# Fitting a nanobody to bacterial holo-[acyl-carrier-protein] synthase

The site on this bacterial holo-[acyl-carrier-protein] synthase posed a problem of mixed chemistry. Its helices set several arginines beside aromatic and aliphatic side chains, and a neighboring loop placed an aspartate next to a leucine. A binder had to cover the nonpolar surfaces while leaving the charges access to water or a partner.

Target sequence: MPVVGVGTDVADVARFARLLERGGQRFLERWFRPTEVEWLNTKKARARHTAAQFAAKEAALKAVRVPDLGPVRWREIEITHGLHGSPGVVVHGSVRELADAAGVSDFHLALWHDDRVATATVVAVSEPARQLP

Starting nanobody (VHH): QVQLQESGGGLVQAGGSLRLSCAASGNLSGLLAMGWYRQAPGKERELVAGITRGGRTYYADSVKGRFTISRDNAKNTVYLQMNSLKPEDTAVYYCAVVLDSDSEDNLRKYYWGQGTQVTVSS

Co-folded model of the target and the binder:
């Protein structure tokens, strides 16, 4: 699998605690998809998880080598949690088009967070490996 | 709180060149990137080129090799050198700026210029 790009980001949890305190659900709905908002609302440590979700979106954008400029639709970068909570990235709409133009076929995401910081690393890859006989 | 002044558009024959500039002023605390979008009539606005605070650049595939973005940090001014212009480059070109923000419930603040017309005749 050729690597198209790698992105990493670090987010300050206290920043997200303040944003959540001020904006609550309105803040979440502006920057996150309904599925992500629903997931975040299940978390006791909501600020930490929100910081991690946004760091993952930032890392994904960096991995496709498009600057954070203008109307990047942050809700079009979805951070998913699959079986047993494994994190993943799905891109939609105009961000999907940008990723396709960059040759990206798939993403791999790693997250880490505690009470102070959240970190994310995303690897964007081209042409996923096919299983051969 | 941010003002953007674009200049440099106009009419040019295919194969010609233009240089756009955009001067940013006001409160630029938290500046992350500057760049250019364009919008042709009846089409969606598209990202043409961008440059980050750290100097990393981006170009749409349709303009790679023909357009060059640069920035004068002292003047907070971004430039787009457009060479080998084609009729399909005809559009209104918008300067764009993005700032990091944690005021109220916003993570980013995006600012747009009023746009400058570029017309490439065949």
């Amino acid at each position: 699998m050729p690597v198209v790009g790698v992105g990493t980001d670090v987010a300050d949890v206290a920043r997200f605690a303040r944003l959540l305190e001020r904006g609550g659900q309105r803040f979440l709905e502006r920057w996150f998809r309904p599925t992500e908002v629903e997931w975040l609302n299940t978390k006791k440590a909501r600020a930490r998880h929100t910081a991690a979700q946004f760091a993952a979106k930032e890392a994904a954008l960096k991995a496709v080598r498009v600057p954070d400029l203008g109307p990047v639709r942050w809700r079009e970068i979805e951070i998913t949690h699959g079986l047993h909570g494994s994190p993943g990235v799905v891109v939609h709409g105009s961000v999907r088009e940008l990723a396709d133009a960059a040759g990206v076929s798939d993403f791999h995401l790693a997250l880490w967070h505690d009470d102070r910081v959240a970190t994310a690393t995303v690897v964007a890859v081209s042409e996923p490996a096919r299983q051969l006989p | 709180q941010v003002q953007l002044q674009e200049s440099g558009g106009g009419l040019v024959q295919a194969g010609g060149s233009l240089r756009l500039s955009c001067a940013a002023s006001g409160n630029l605390s938290g500046l992350l990137a500057m760049g250019w979008y364009r919008q042709a009539p009846g089409k969606e606005r598209e990202l043409v080129a961008g440059i980050t605070r750290g100097g990393r650049t981006y170009y749409a595939d349709s303009v790679k090799g023909r357009f060059t973005i640069s920035r004068d940090n002292a003047k907070n001014t971004v430039y787009l050198q457009m060479n080998s212009l084609k009729p399909e480059d005809t559009a209104v070109y918008y300067c764009a700026v993005v700032l990091d923000s944690d005021s109220e419930d916003n993570l980013r603040k995006y600012y747009w210029g009023q746009g400058t017309q570029v017309t490439v005749s065949s």

Positions are numbered sequentially along each chain, not by an antibody scheme. All structures and binding changes were predicted by computation, and none was confirmed by measurement. Each mutant was built on, and compared with, the best design up to that point, called the template.

## V to I at position 98

The binder's V98, in CDR3, rested against target L69. Swapping it for isoleucine gave a predicted loss, and the template was kept. The mutant could not be placed reliably on the target, so no contacts explained the result, though there may have been no room for an extra carbon.

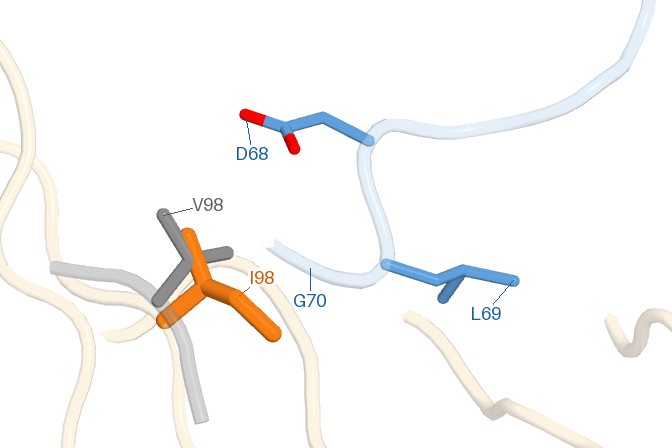
V to I at position 98 near target D68, L69 and G70, with the old side chain gray, the new one orange and target residues blue. Each close-up shows one of several predicted models, with close polar atoms joined by dashes; only those that persist from model to model count as bonds in the text.

## R to S at position 108

In CDR3, R108 formed salt bridges with target E58 and D68 and lay against W31, close to the like charge of R15. The serine mutant ranked far lower and was dropped. Its pose was uncertain, but a short, neutral side chain presumably could replace neither arginine's reach nor its charge.

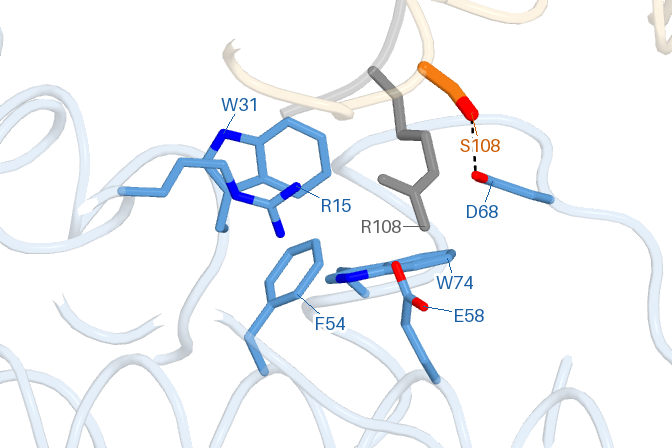
R to S at position 108, with target R15, W31, F54, E58, D68 and W74.

## R to W at position 56, D to R at position 100 and E to P at position 104

The binder's R56, in CDR2, sat near target R65, another positive charge. In CDR3, D100 made a salt bridge with target R15, and E104 grazed target L19 and R22. Together the swaps were computed to be favorable, and this mutant became the template.

W56 now lay against target R65, and R100 against target R15 despite their matching charges. P104 nestled among target L19, R22, G23 and F27, with a backbone hydrogen bond to W31. A few contacts disappeared, including the hydrogen bond from binder N106 to target R30. Relieved repulsion at 56 and better packing at 104 were plausible contributors, but no single swap could take the credit.

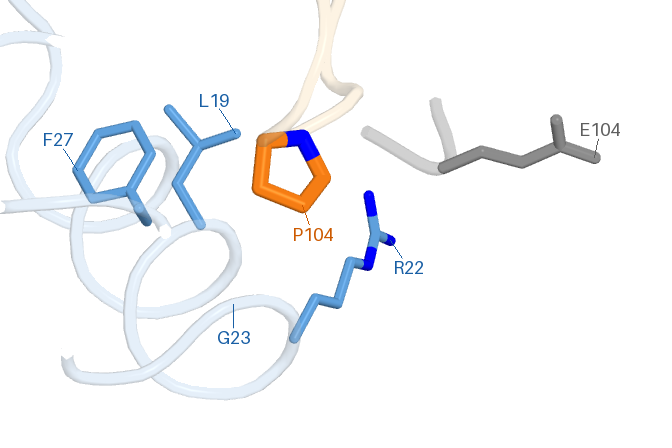
E to P at position 104, with the old binder laid onto the new pose beside target L19, R22, G23 and F27.

## W to F at position 56, P to E at position 104 and Y to V at position 110

W56 touched target R65, P104 covered the patch around target L19 and F27, and Y110, in CDR3, contacted target G70 and hydrogen-bonded to its backbone. The combination produced a large predicted loss and was discarded. With no dependable pose and three swaps at once, the cause could not be assigned.

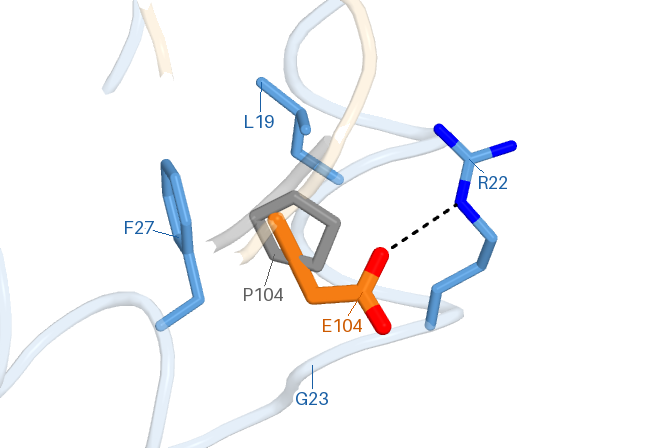
P to E at position 104, with target L19, R22, G23 and F27.

## Y to F at position 58

Y58, in CDR2, leaned on target P67. Phenylalanine ranked about level with it, so the template stayed. F58 still met P67 and also touched target L69, suggesting that the ring mattered more than the hydroxyl in this setting.

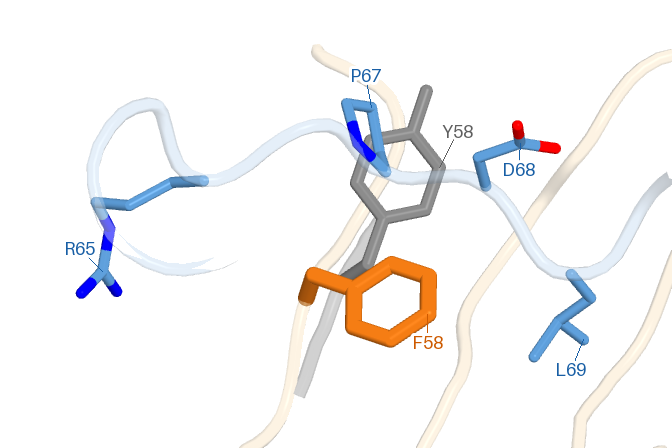
Y to F at position 58, with target R65, P67, D68 and L69.

## L to D at position 107

The binder's L107, in CDR3, sat against target W31 and F54. The aspartate mutant was expected to be a weaker binder and was set aside. No trustworthy pose emerged. Burying a carboxylate among aromatic rings would probably strip away its water without supplying a partner.

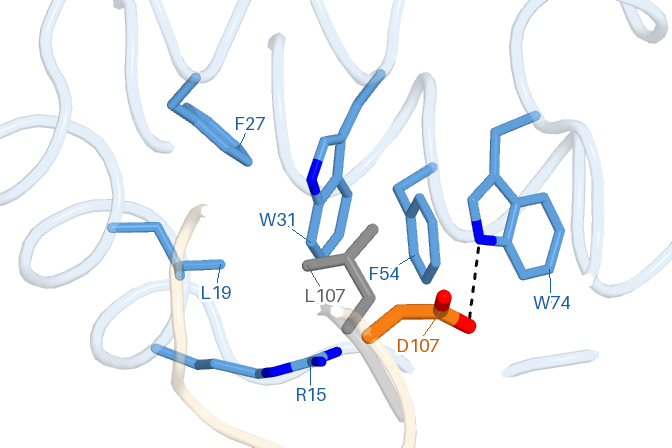
L to D at position 107, with target R15, L19, F27, W31, F54 and W74.

## T to S at position 52

T52, in CDR2, only brushed target D68. Serine brought a predicted gain and was carried forward. It was equally peripheral, but binder L107 gained a backbone hydrogen bond to target R15 and contact with W74, while binder Y110 stopped packing against target G70. Removing a methyl may have let the nanobody settle differently, although the local contacts did not explain the gain.

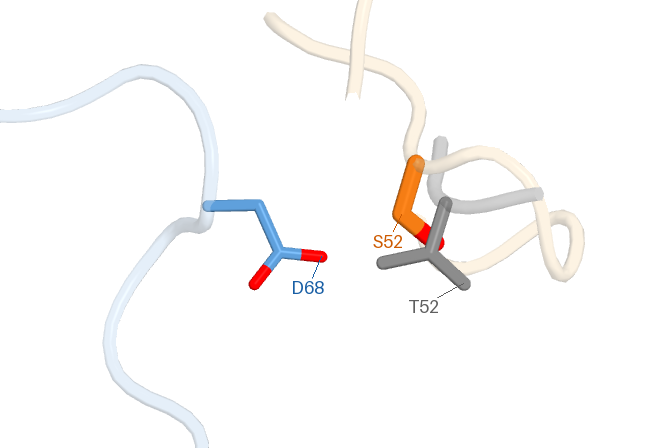
T to S at position 52, with target D68.

## Y to F at position 58, with S52 in place

In this template, Y58 still rested on target P67. The swap was computed to be roughly neutral and was not adopted. F58 kept the same contact, so the hydroxyl again appeared dispensable.

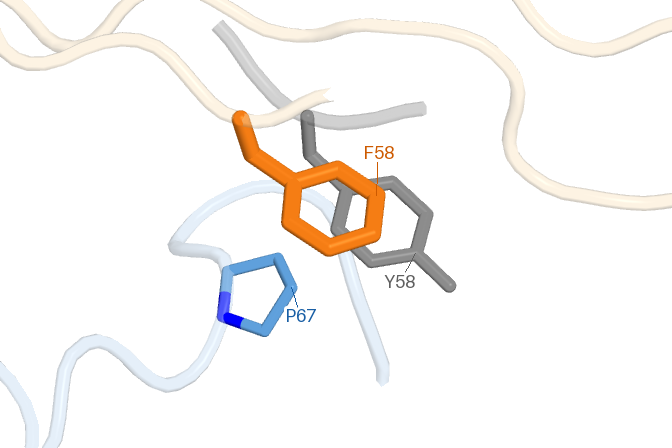
Y to F at position 58, with target P67.

## G to H at position 35

G35, in CDR1, made only glancing contact with target L69. The histidine mutant was far inferior by the score, leaving the template unchanged. Its placement was unreliable. The ring may have taken space needed by L69, or disturbed the nanobody's own packing.

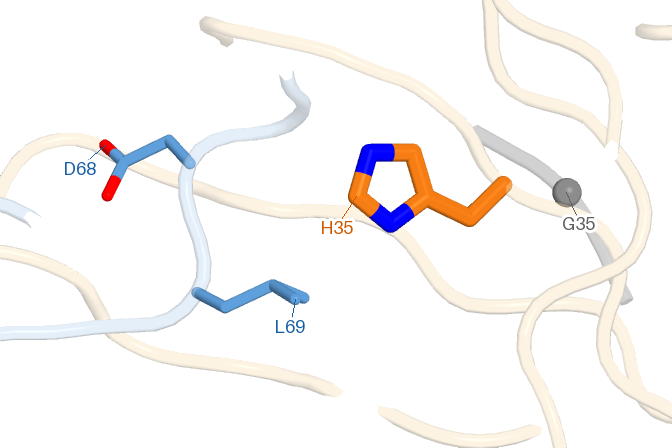
G to H at position 35, with target D68 and L69.

## P to D at position 104

P104 contacted target L19, R22, G23 and F27, and its backbone bonded to W31. Aspartate was computed to be unfavorable, and proline was retained.

The pose shifted. D104 lay against target R18 and R22 and formed a salt bridge with R18, but left L19, G23, F27 and W31 behind. Binder R100 also lost target R15. The new charge pair apparently did not repay the loss of proline's nonpolar fit and backbone rigidity.

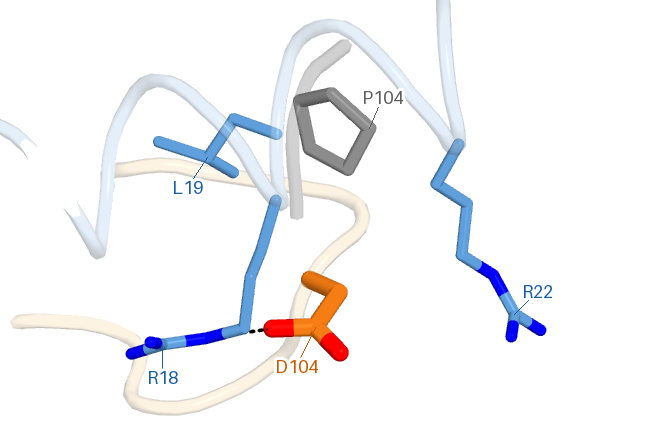
P to D at position 104, with the old binder laid onto the new pose beside target R18, L19 and R22.

## S to T at position 101

S101, in CDR3, made a backbone hydrogen bond to target R15. The threonine mutant ranked higher and became the template. That bond persisted, while binder L107 picked up target L19 and gave up its W74 contact and its backbone bond to R15. The branched side chain may have steadied the loop, but the contacts offered no clear explanation.

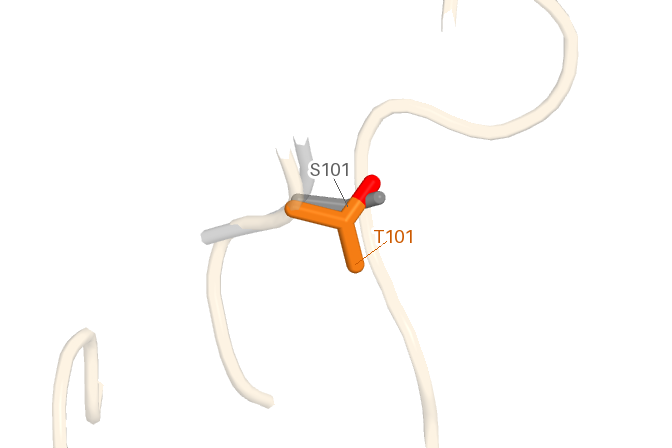
S to T at position 101, with no target residue close enough to be drawn.

## Y to L at position 110

Y110 lay against target L69 and hydrogen-bonded to the backbone of L69 and G70. With leucine there, the nanobody was expected to be a stronger binder, and the swap was kept.

L110 scarcely reached L69, and binder R108 lost its bond to the target D68 backbone. Over in CDR2, however, W56 added contacts with target L61 and K62, even as binder R53 approached the like charge of K62. The smaller side chain may have allowed the binder to seat W56 more fully.

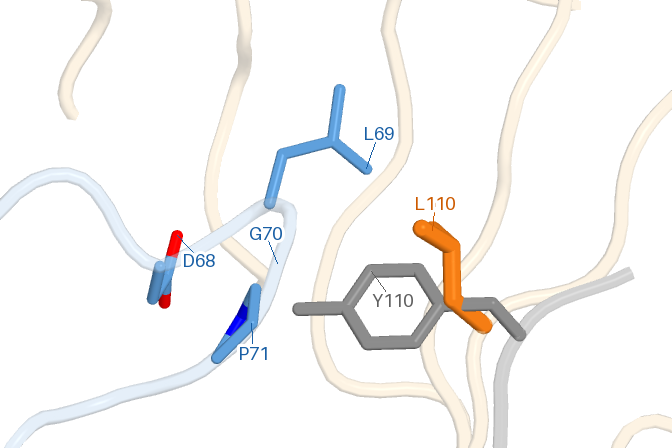
Y to L at position 110, with target D68, L69, G70 and P71.

## D to Y at position 105

D105, in CDR3, had a salt bridge with target R26 and a backbone hydrogen bond to R30. Tyrosine left the ranking about the same, and aspartate stayed. The salt bridge vanished but the backbone bond survived, and binder W56 gained hydrogen bonds to the backbone of target R65 and V66. Either the bridge was worth little or the new bonds offset its loss.

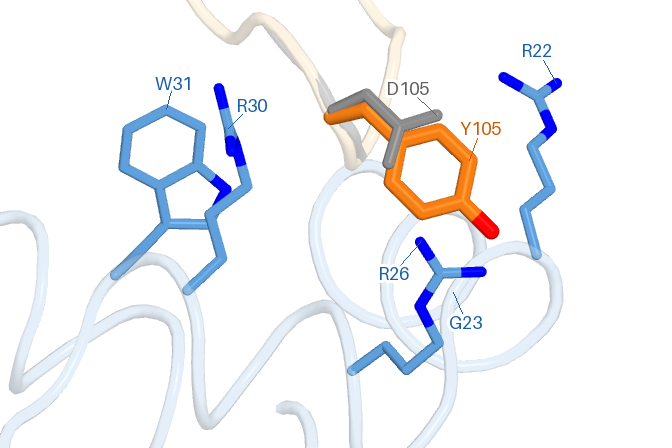
D to Y at position 105, with target R22, G23, R26, R30 and W31.

## G to Y at position 50

G50, in CDR2, lay just within reach of target L69. Tyrosine caused a large predicted loss and was not retained. Y50 pressed against target P67, D68 and L69 and bonded to the D68 backbone, but binder A33 lost target D68 and W56 lost target L61. The ring probably acted as a wedge, making its own contacts at its neighbors' expense.

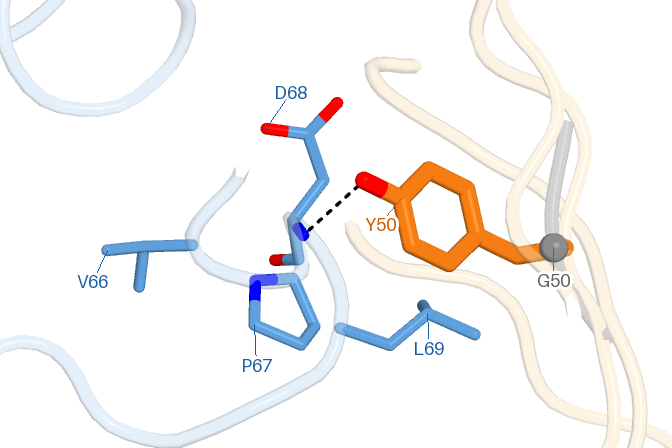
G to Y at position 50, with the old binder laid onto the new pose beside target V66, P67, D68 and L69.

## S to H at position 52

S52 sat at the fringe of target D68. The histidine mutant ranked far lower, so serine remained. H52 touched and hydrogen-bonded to D68, but binder Y58 lost the hydrogen bond it made to D68 in this template, and W56 lost target L61. Added bulk seemed to disrupt the fit of CDR2.

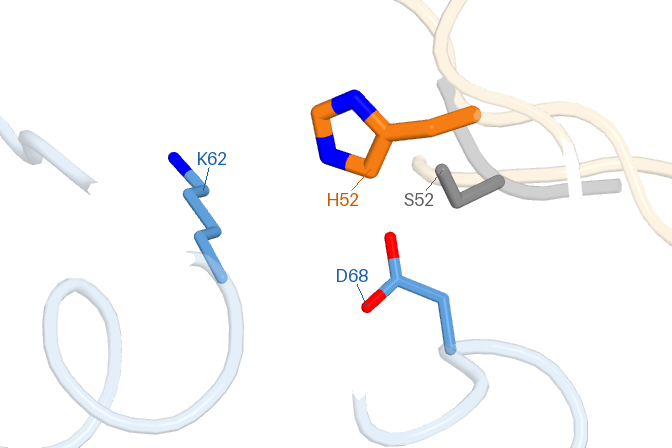
S to H at position 52, with target K62 and D68.

## W to F at position 56

W56 spanned target L61, K62 and R65. Phenylalanine was computed to be strongly unfavorable and was rejected. F56 held no lasting contact with the target, and binder Y58 lost its hydrogen bonds to target D68. Tryptophan's larger ring system was probably needed to reach the leucine and the long stems of the two basic side chains.

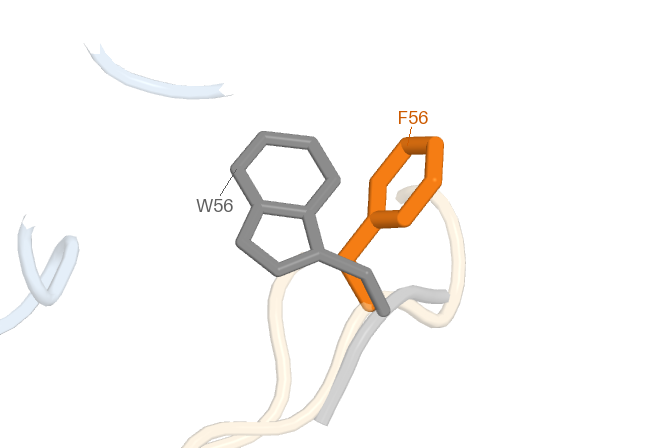
W to F at position 56, with the old binder laid onto the new pose and no target residue close enough to be drawn.

## S to R at position 52

The template's S52 had only its faint contact with target D68. The arginine mutant was inferior by the score and was not carried forward. R52 lay against target K62 and D68 and formed a salt bridge with D68, yet binder A33 lost D68 and W56 again lost target L61. Charge pairing may have softened the cost relative to histidine, but serine, the smallest residue tried here, ranked highest.

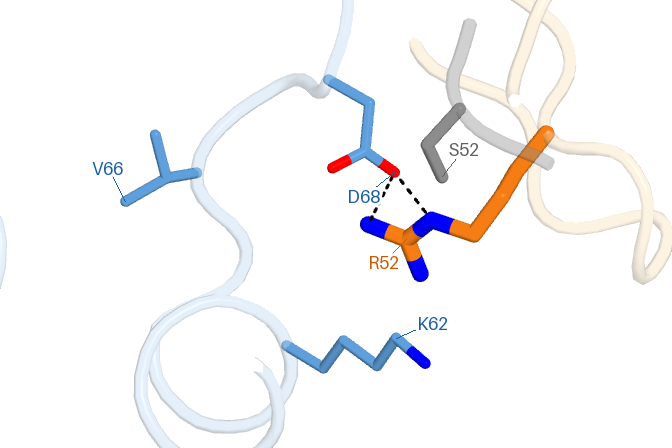
S to R at position 52, with target K62, V66 and D68.

## The resulting design

The best design carried S52, W56, R100, T101, P104 and L110. It ranked far higher than the starting nanobody, and its interface was predicted with confidence.

Final sequence: QVQLQESGGGLVQAGGSLRLSCAASGNLSGLLAMGWYRQAPGKERELVAGISRGGWTYYADSVKGRFTISRDNAKNTVYLQMNSLKPEDTAVYYCAVVLRTDSPDNLRKLYWGQGTQVTVSS

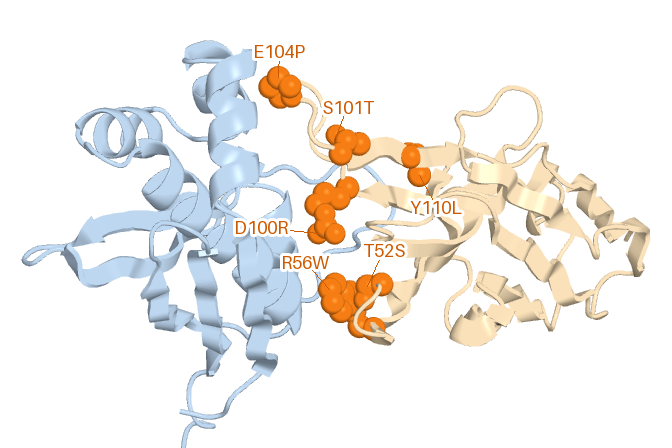
The whole final complex, with the target pale blue, the binder pale orange and the side chains that differ from the start as orange spheres.

## What the predictions favored

On the target's helices, the predictions favored nonpolar packing from CDR3, with proline at binder position 104 and leucine at 107 covering the patch around target L19, F27 and W31. Aspartate ranked lower at both. Arginine at binder position 108, paired with target E58, was much preferred to serine. Threonine was preferred to serine at 101, whereas the salt bridge from binder D105 was replaceable. R100 was never tested alone.

Around the target's loop, the predictions favored tryptophan at binder position 56, across target L61, K62 and R65, and tolerated either aromatic tried at 58, although phenylalanine was not tested in the final template. They also favored leaving room for target D68 and L69, with glycine at binder positions 35 and 50, serine at 52, valine at 98 and leucine at 110. The swaps to avoid were those that put charge on the nonpolar patch or added bulk beside this loop, even when they brought a new hydrogen bond or salt bridge.